Designing a minibinder for a VPS37 domain

How can one small protein suit a surface that is both oily and charged? The site on this VPS37 C-terminal domain-containing protein from Adineta ricciae is mostly helical, with aromatic and aliphatic side chains lying beside acidic ones. A partner has to cover the former without stranding the latter away from water. All structures and outcomes here come from computer prediction, and real binding may differ.

Target sequence: MFYQPPQALSILDQAYHEAWSQVQRMPLEYLEKLDVNSAELSSFIETLLPIRVLQKKRHELIEQNRHLAMNNLRRELELISTREKLSNSFVQLQSLREAYLKSCSSEREQISSPTLVLVQLQSIVHSYEHSDDELIDMFLHTRHNDYEIEVFVKNFLENRKKTIELRCKTEKFFDLYERERRKK

Starting binder, 65 residues: NDATSAIQLLFYVAYKAAKRRYLAVLADDDGDDGDEESEEIRRAAKHEYLSYKIMFRAFERIREL

This is the structural model for those sequences.
């Protein structure tokens, strides 16, 4: 205990004064009871207001200490869990880096990597153009009111915009690839 | 803390002195116990003795807290 407030000493003096005042007013029969019965004497002491204040503060400090201990135990569990998560993430990162480096080495031995990307892009563009064509065919083979026609036109134009954008990007990629190849 | 110890010692001395006075009152009783004045003297002496004794015992209990 690295600090005791001067108030505790003042409170003890108040307890002594209050006790003496009460004892002087007690009938002889009650004093005889207190003299014989230790539990009754303890009960008398606990009725003194300064003593009750001290006991309440002691109880509050004990509860505060218990709460801090429980919180420290909770923090320990959180720390252990966080350490495990960090360790697992680091292992996973290292595995992914090794896989990436191995994949890069394998692809570097094959000159066809840009060619593969181009083939995939051309395939996707073809799929989009086919889907656009199918939407038109399906729409033309069914009856529609004016509202349904307007909704279809709006949706089709949006899909067509995406298809044209992808097609332009693919053609630009092809042009850049052909330029690089001729330089070599 | 020195002041508290001095007060406790004072009550101990007062308790022992009051005990002597009470025992002296009991020894002076000449066997004529029907006298109400003698009974009041005995009761007053006992009350003083027990008052100091109870205070001394209370100080001991409070120190243990």

The binder meets the target mainly through its second helix. Every mutation is in the binder, and each round starts from the best design so far.

1. Does L50N + Y52D + R57D give the target a stronger partner? No, a far weaker one is predicted. Leu50 had rested against the target's Leu31, Glu32 and Asp35, Tyr52 against its Trp20, and Arg57 had formed a salt bridge with its Asp35. The variant cannot be placed reliably. Lost hydrophobic cover and charge repulsion are plausible causes, but cannot be separated.

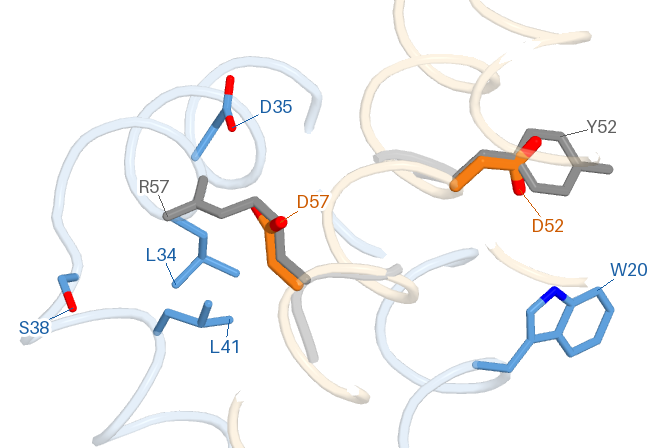
R57D and Y52D with the target's Trp20, Leu34, Asp35, Ser38 and Leu41, showing old side chains in gray, new ones in orange and target residues in blue. Here and below, any dashes link polar atoms that lie close in one sampled model; the discussion ignores those that don't recur across predictions.

2. Might the R61K variant be expected to bind more poorly? No; binding should be similar. Like arginine, lysine hydrogen-bonds to the target's Ser38 and lies against its Ile45, and it also reaches its Leu41. A long stem with a donor at the tip seems sufficient. With no gain, Arg61 stays.

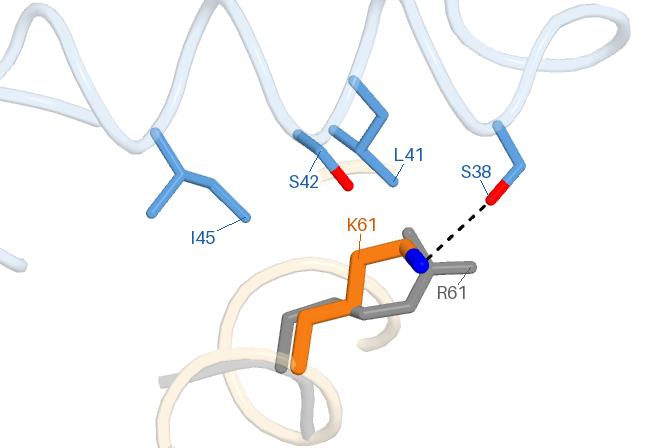
R61K with the target's Ser38, Leu41, Ser42 and Ile45.

3. Does predicted binding survive F11M intact? Yes, and it improves. In the first helix, Phe11 had touched the target's Trp20, whereas Met11 meets its Tyr16. The binder's Met55 also gains contact with that tyrosine, while Ile62 loses it. The flexible methionine may let these neighbours settle differently. F11M is carried forward.

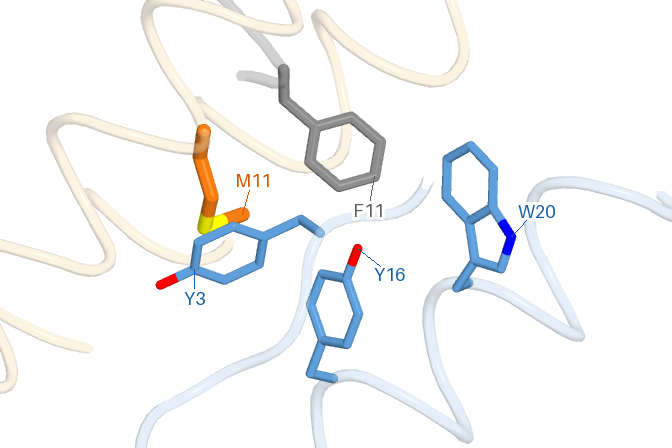
F11M with the target's Tyr3, Tyr16 and Trp20.

4. Would S51V + F59V + E64A make a stronger partner? Yes, according to the prediction. Ser51 touched only the target's Trp20, but valine also reaches its Val23 and Gln24, plausibly a better match for this largely oily patch. Val59 keeps phenylalanine's contact with the target's Tyr16, and position 64 stays off the interface. The binder's Ile54 gains the target's Val23 and Leu31, while Met11 loses its contact. All three mutations are kept and share the credit.

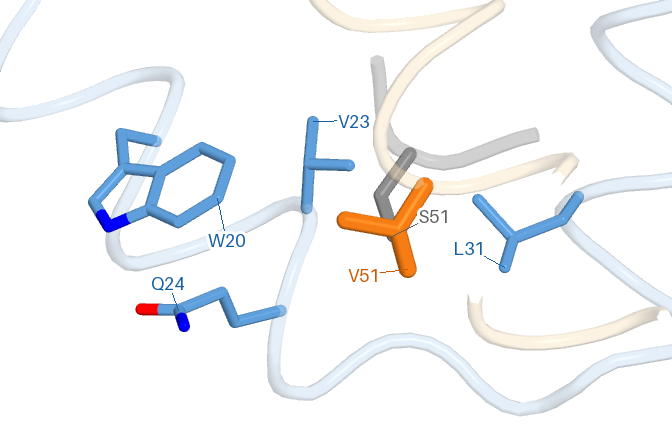
S51V with the target's Trp20, Val23, Gln24 and Leu31.

5. Should we expect poorer binding from D2S + R57Q + E60K + A64S? No, it should be much the same. Gln57 gives up arginine's salt bridge to the target's Asp35 and its hydrogen bonds to the nearby backbone, while the other mutated positions lie off the interface. That bridge may matter less than it appears to. The mutations are not kept.

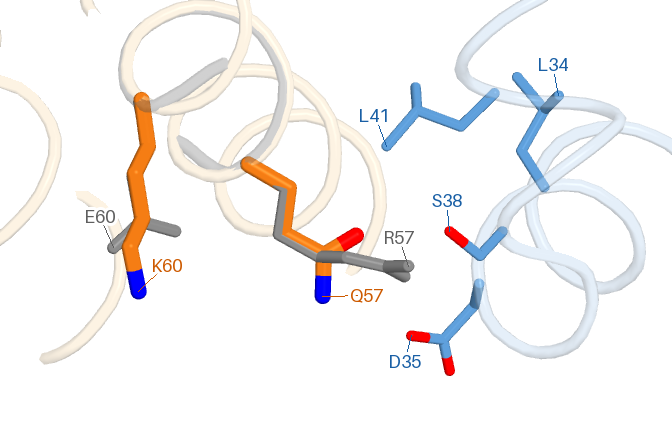
R57Q and E60K with the target's Leu34, Asp35, Ser38 and Leu41.

6. Is modelled binding intact after V51I + K53P + L65M? No, it weakens. Ile51 keeps valine's contacts, and Met65, at the binder's tip, adds the target's Ile45 to its Ile51. Pro53, however, loses lysine's salt bridge with the target's Asp35. Proline also disrupts helical hydrogen bonding, making it the likeliest cause.

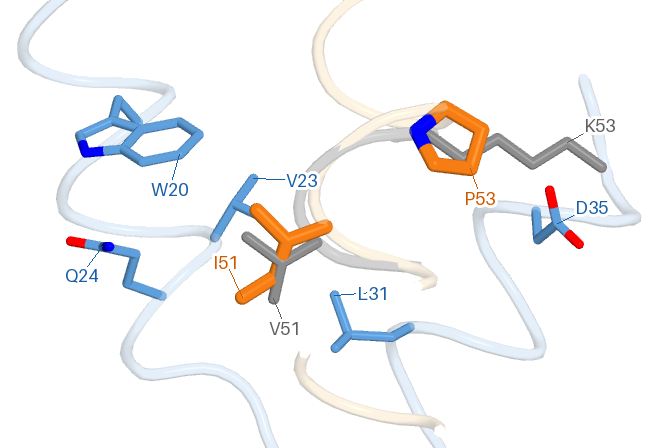
V51I and K53P with the target's Trp20, Val23, Gln24, Leu31 and Asp35.

7. Can V51I + V59N + R61N + R63K offer the target a stronger partner? No, the prediction is for a weaker one. The binder's Ile51 now holds only the target's Val23. Asn59 merely grazes the target's Tyr16, and position 63 loses its faint touch there. Asn61 lacks arginine's hydrogen bonds to the target's Ser38 and Ser42. Asparagine may be too polar for one position and too short for the other.

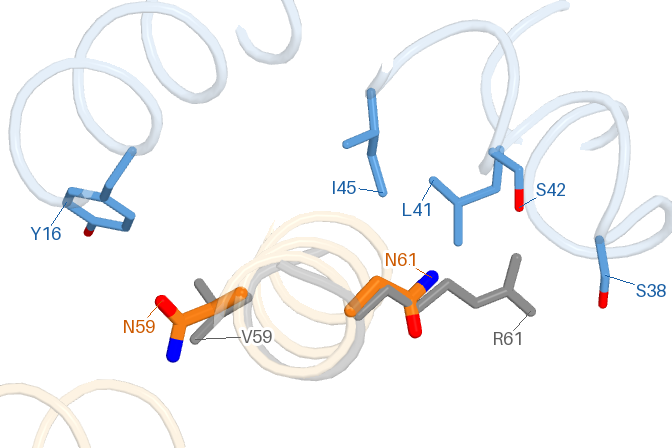
R61N and V59N with the target's Tyr16, Ser38, Leu41, Ser42 and Ile45.

8. Might V51W + R57F + R61Y bind more poorly? Yes, poorer binding is expected. Trp51 loses the target's Trp20, and Phe57 cannot pair with its Asp35. Tyr61 trades hydrogen bonds with the target's serines for one with its Glu46. These bulky rings seem to fit less well than the side chains they replace.

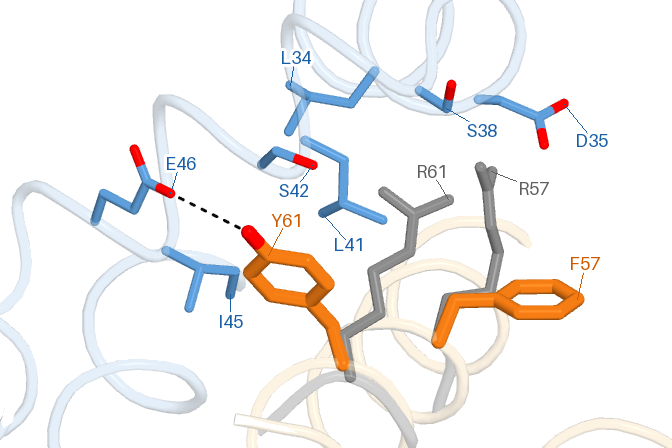
R61Y and R57F with the target's Leu34, Asp35, Ser38, Leu41, Ser42, Ile45 and Glu46.

9. Does binding come through T4S intact in the prediction? Yes, essentially unchanged. Thr4, early in the first helix, only brushes the target's Tyr16, while Ser4 hydrogen-bonds to it. A bond at the edge may gain little over bonding to water. Thr4 stays.

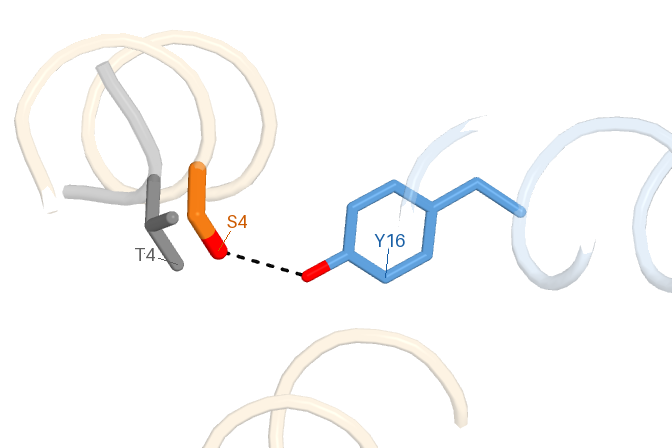
T4S with the target's Tyr16.

10. Is I7L + H47E + I54V + A58P predicted to make a stronger partner? No, a much weaker one. Ile7 had touched the target's Tyr16, His47 its Met26 backbone, Ile54 its Val23, Leu31, Leu34 and Asp35, and Ala58 its Ile45. No trustworthy complex emerges, so new contacts cannot be read. Proline within the binding helix is one suspect, and glutamate near an acidic surface another.

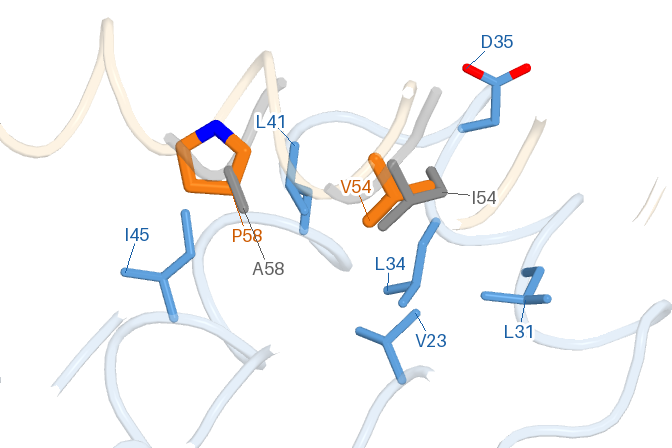
I54V and A58P with the target's Val23, Leu31, Leu34, Asp35, Leu41 and Ile45.

11. Would poorer binding be expected of T4V + V51G + M55T + R61Q? Yes, far poorer. Val4 leaves the interface, Gly51 scarcely reaches valine's former patch, Thr55 loses the target's Ala19, and Gln61 makes none of arginine's hydrogen bonds. Shrinking positions 51 and 55 together probably leaves the area around the target's Trp20 underfilled.

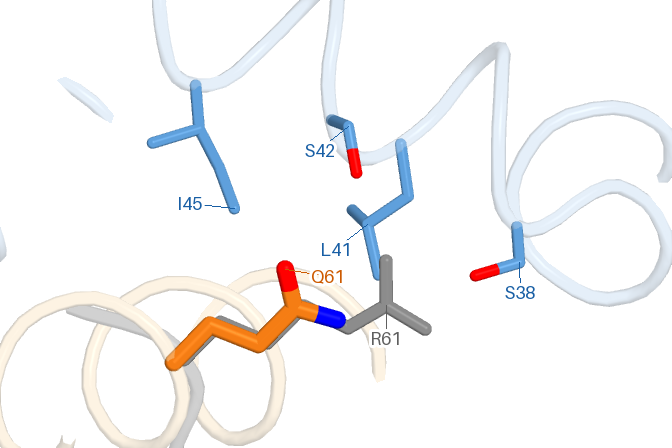
R61Q with the target's Ser38, Leu41, Ser42 and Ile45.

12. Does computed binding withstand Y52T + M55S + R57K? No, it weakens. Thr52 lets go of the target's Trp20, and Ser55 keeps that contact but loses its Tyr16 and Ala19. Lys57 preserves the salt bridge to the target's Asp35, which points to lost hydrophobic cover as the likelier cause.

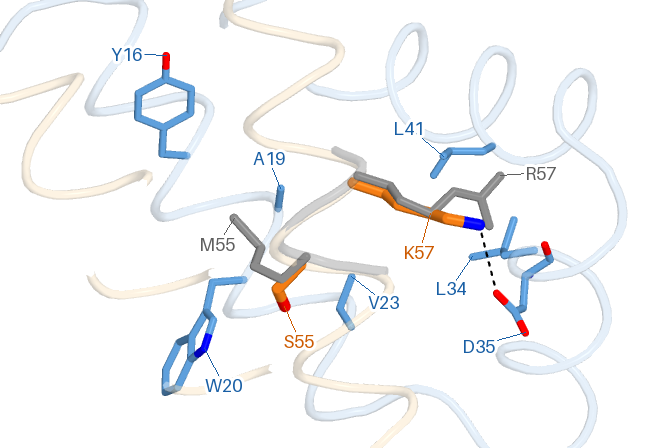
R57K and M55S with the target's Tyr16, Ala19, Trp20, Val23, Leu34, Asp35 and Leu41.

13. Does V59I give the target a stronger partner? No, an equivalent one is predicted. Both side chains lean on the target's Tyr16, and the extra carbon finds nothing new to touch. Val59 stays.

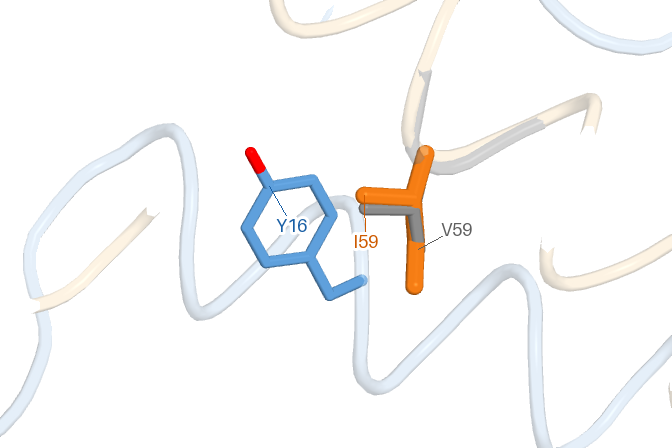
V59I with the target's Tyr16.

14. Might H47M + V51W + K53Y + V59K be expected to bind more poorly? Yes, by a wide margin. Met47 loses the hydrogen bond to the target's Met26 backbone, Tyr53 cannot form a salt bridge with its Asp35, and Lys59 brings charge beside its Tyr16. Trp51 adds the target's Leu31 but may crowd the binder's Ile54, which loses the target's Val23 and Asp35.

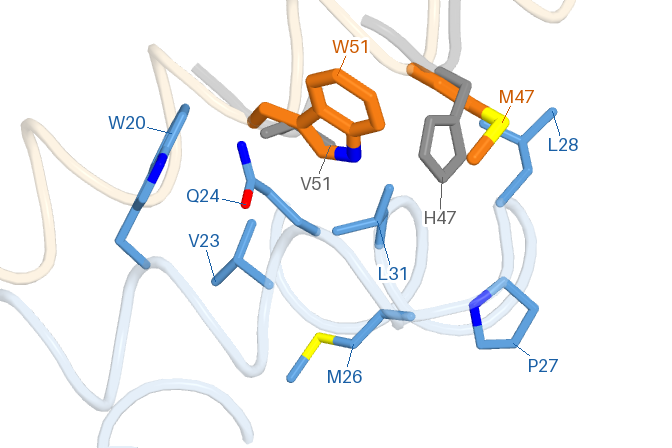
V51W and H47M with the target's Trp20, Val23, Gln24, Met26, Pro27, Leu28 and Leu31.

15. Does predicted binding survive Y15M + D35S + R57N? Yes, intact. The binder's positions 15 and 35 are away from the interface. Asn57 drops the salt bridge to the target's Asp35 and only skims its Leu41, again suggesting that a neutral amide is tolerated here. None of these mutations is carried forward.

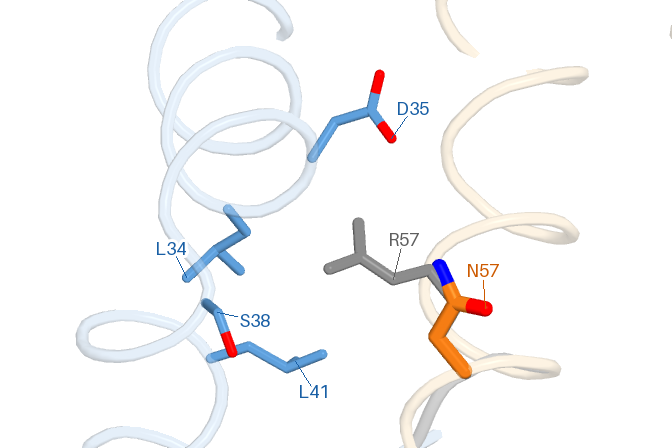
R57N with the target's Leu34, Asp35, Ser38 and Leu41.

16. Could A3S + M11F + H47R + R63A give the target a stronger partner? Yes, a stronger one is predicted. Arg47 keeps histidine's hydrogen bond to the target's Met26 backbone and adds one to its Gln24 backbone, as suits a long donor, though it loses the target's Leu31. Phe11 returns to the target's Trp20, where Met11 no longer had a lasting contact. Ser3 and Ala63 make only glancing contacts, and Thr4 now hydrogen-bonds to the target's Tyr16. All four mutations are kept, with none individually credited.

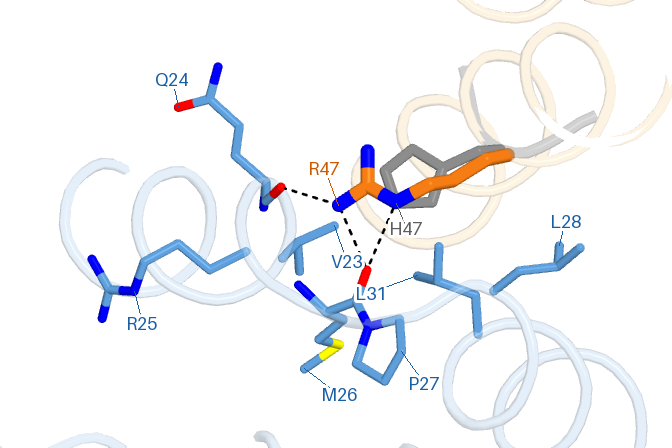
H47R with the target's Val23, Gln24, Arg25, Met26, Pro27, Leu28 and Leu31.

The best design overall carries A3S + H47R + S51V + F59V + R63A + E64A, with position 11 back at phenylalanine. It is predicted to bind far better than the start, through a confidently modelled interface.

Final sequence: NDSTSAIQLLFYVAYKAAKRRYLAVLADDDGDDGDEESEEIRRAAKREYLVYKIMFRAVERIAAL

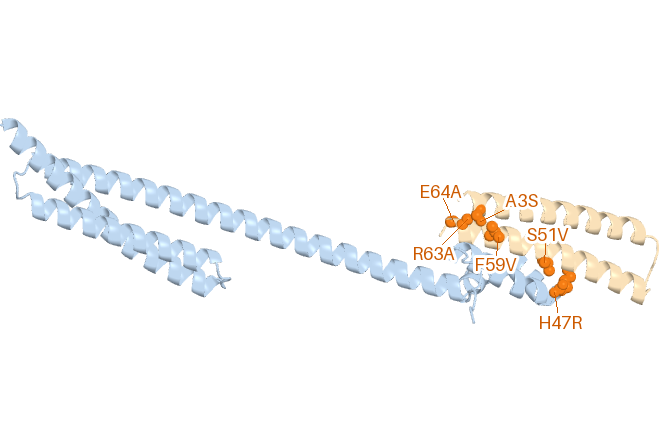
The final complex, with the target in pale blue, the binder in pale orange and side chains that differ from the start as orange spheres.

What does this target want? The predictions favor an unbroken helix with a hydrophobic face. The binder's Val51, Tyr52 and Met55 cover the target's Trp20, Leu50 and Ile54 its Leu31, and Ala58, Ile62 and Leu65 its Ile45 and Ile51. Valine or isoleucine at 59 suits the target's Tyr16, while the choice of methionine or phenylalanine at 11 seems to depend on context.

Around that face, the predictions favor long hydrogen-bond donors: arginine at 47 for the target's backbone, and arginine or lysine at 61 for its Ser38. The binder's Arg43, Lys46 and Lys53 pair with the target's Glu29, Glu32 and Asp35, while position 57 appears to accept a neutral amide.

The changes to avoid were all tested in combination, so each remains a suspect only: proline in the binding helix, acids at 47, 52 or 57, glycine or tryptophan at 51, small polar residues at 55, and asparagine or lysine at 59.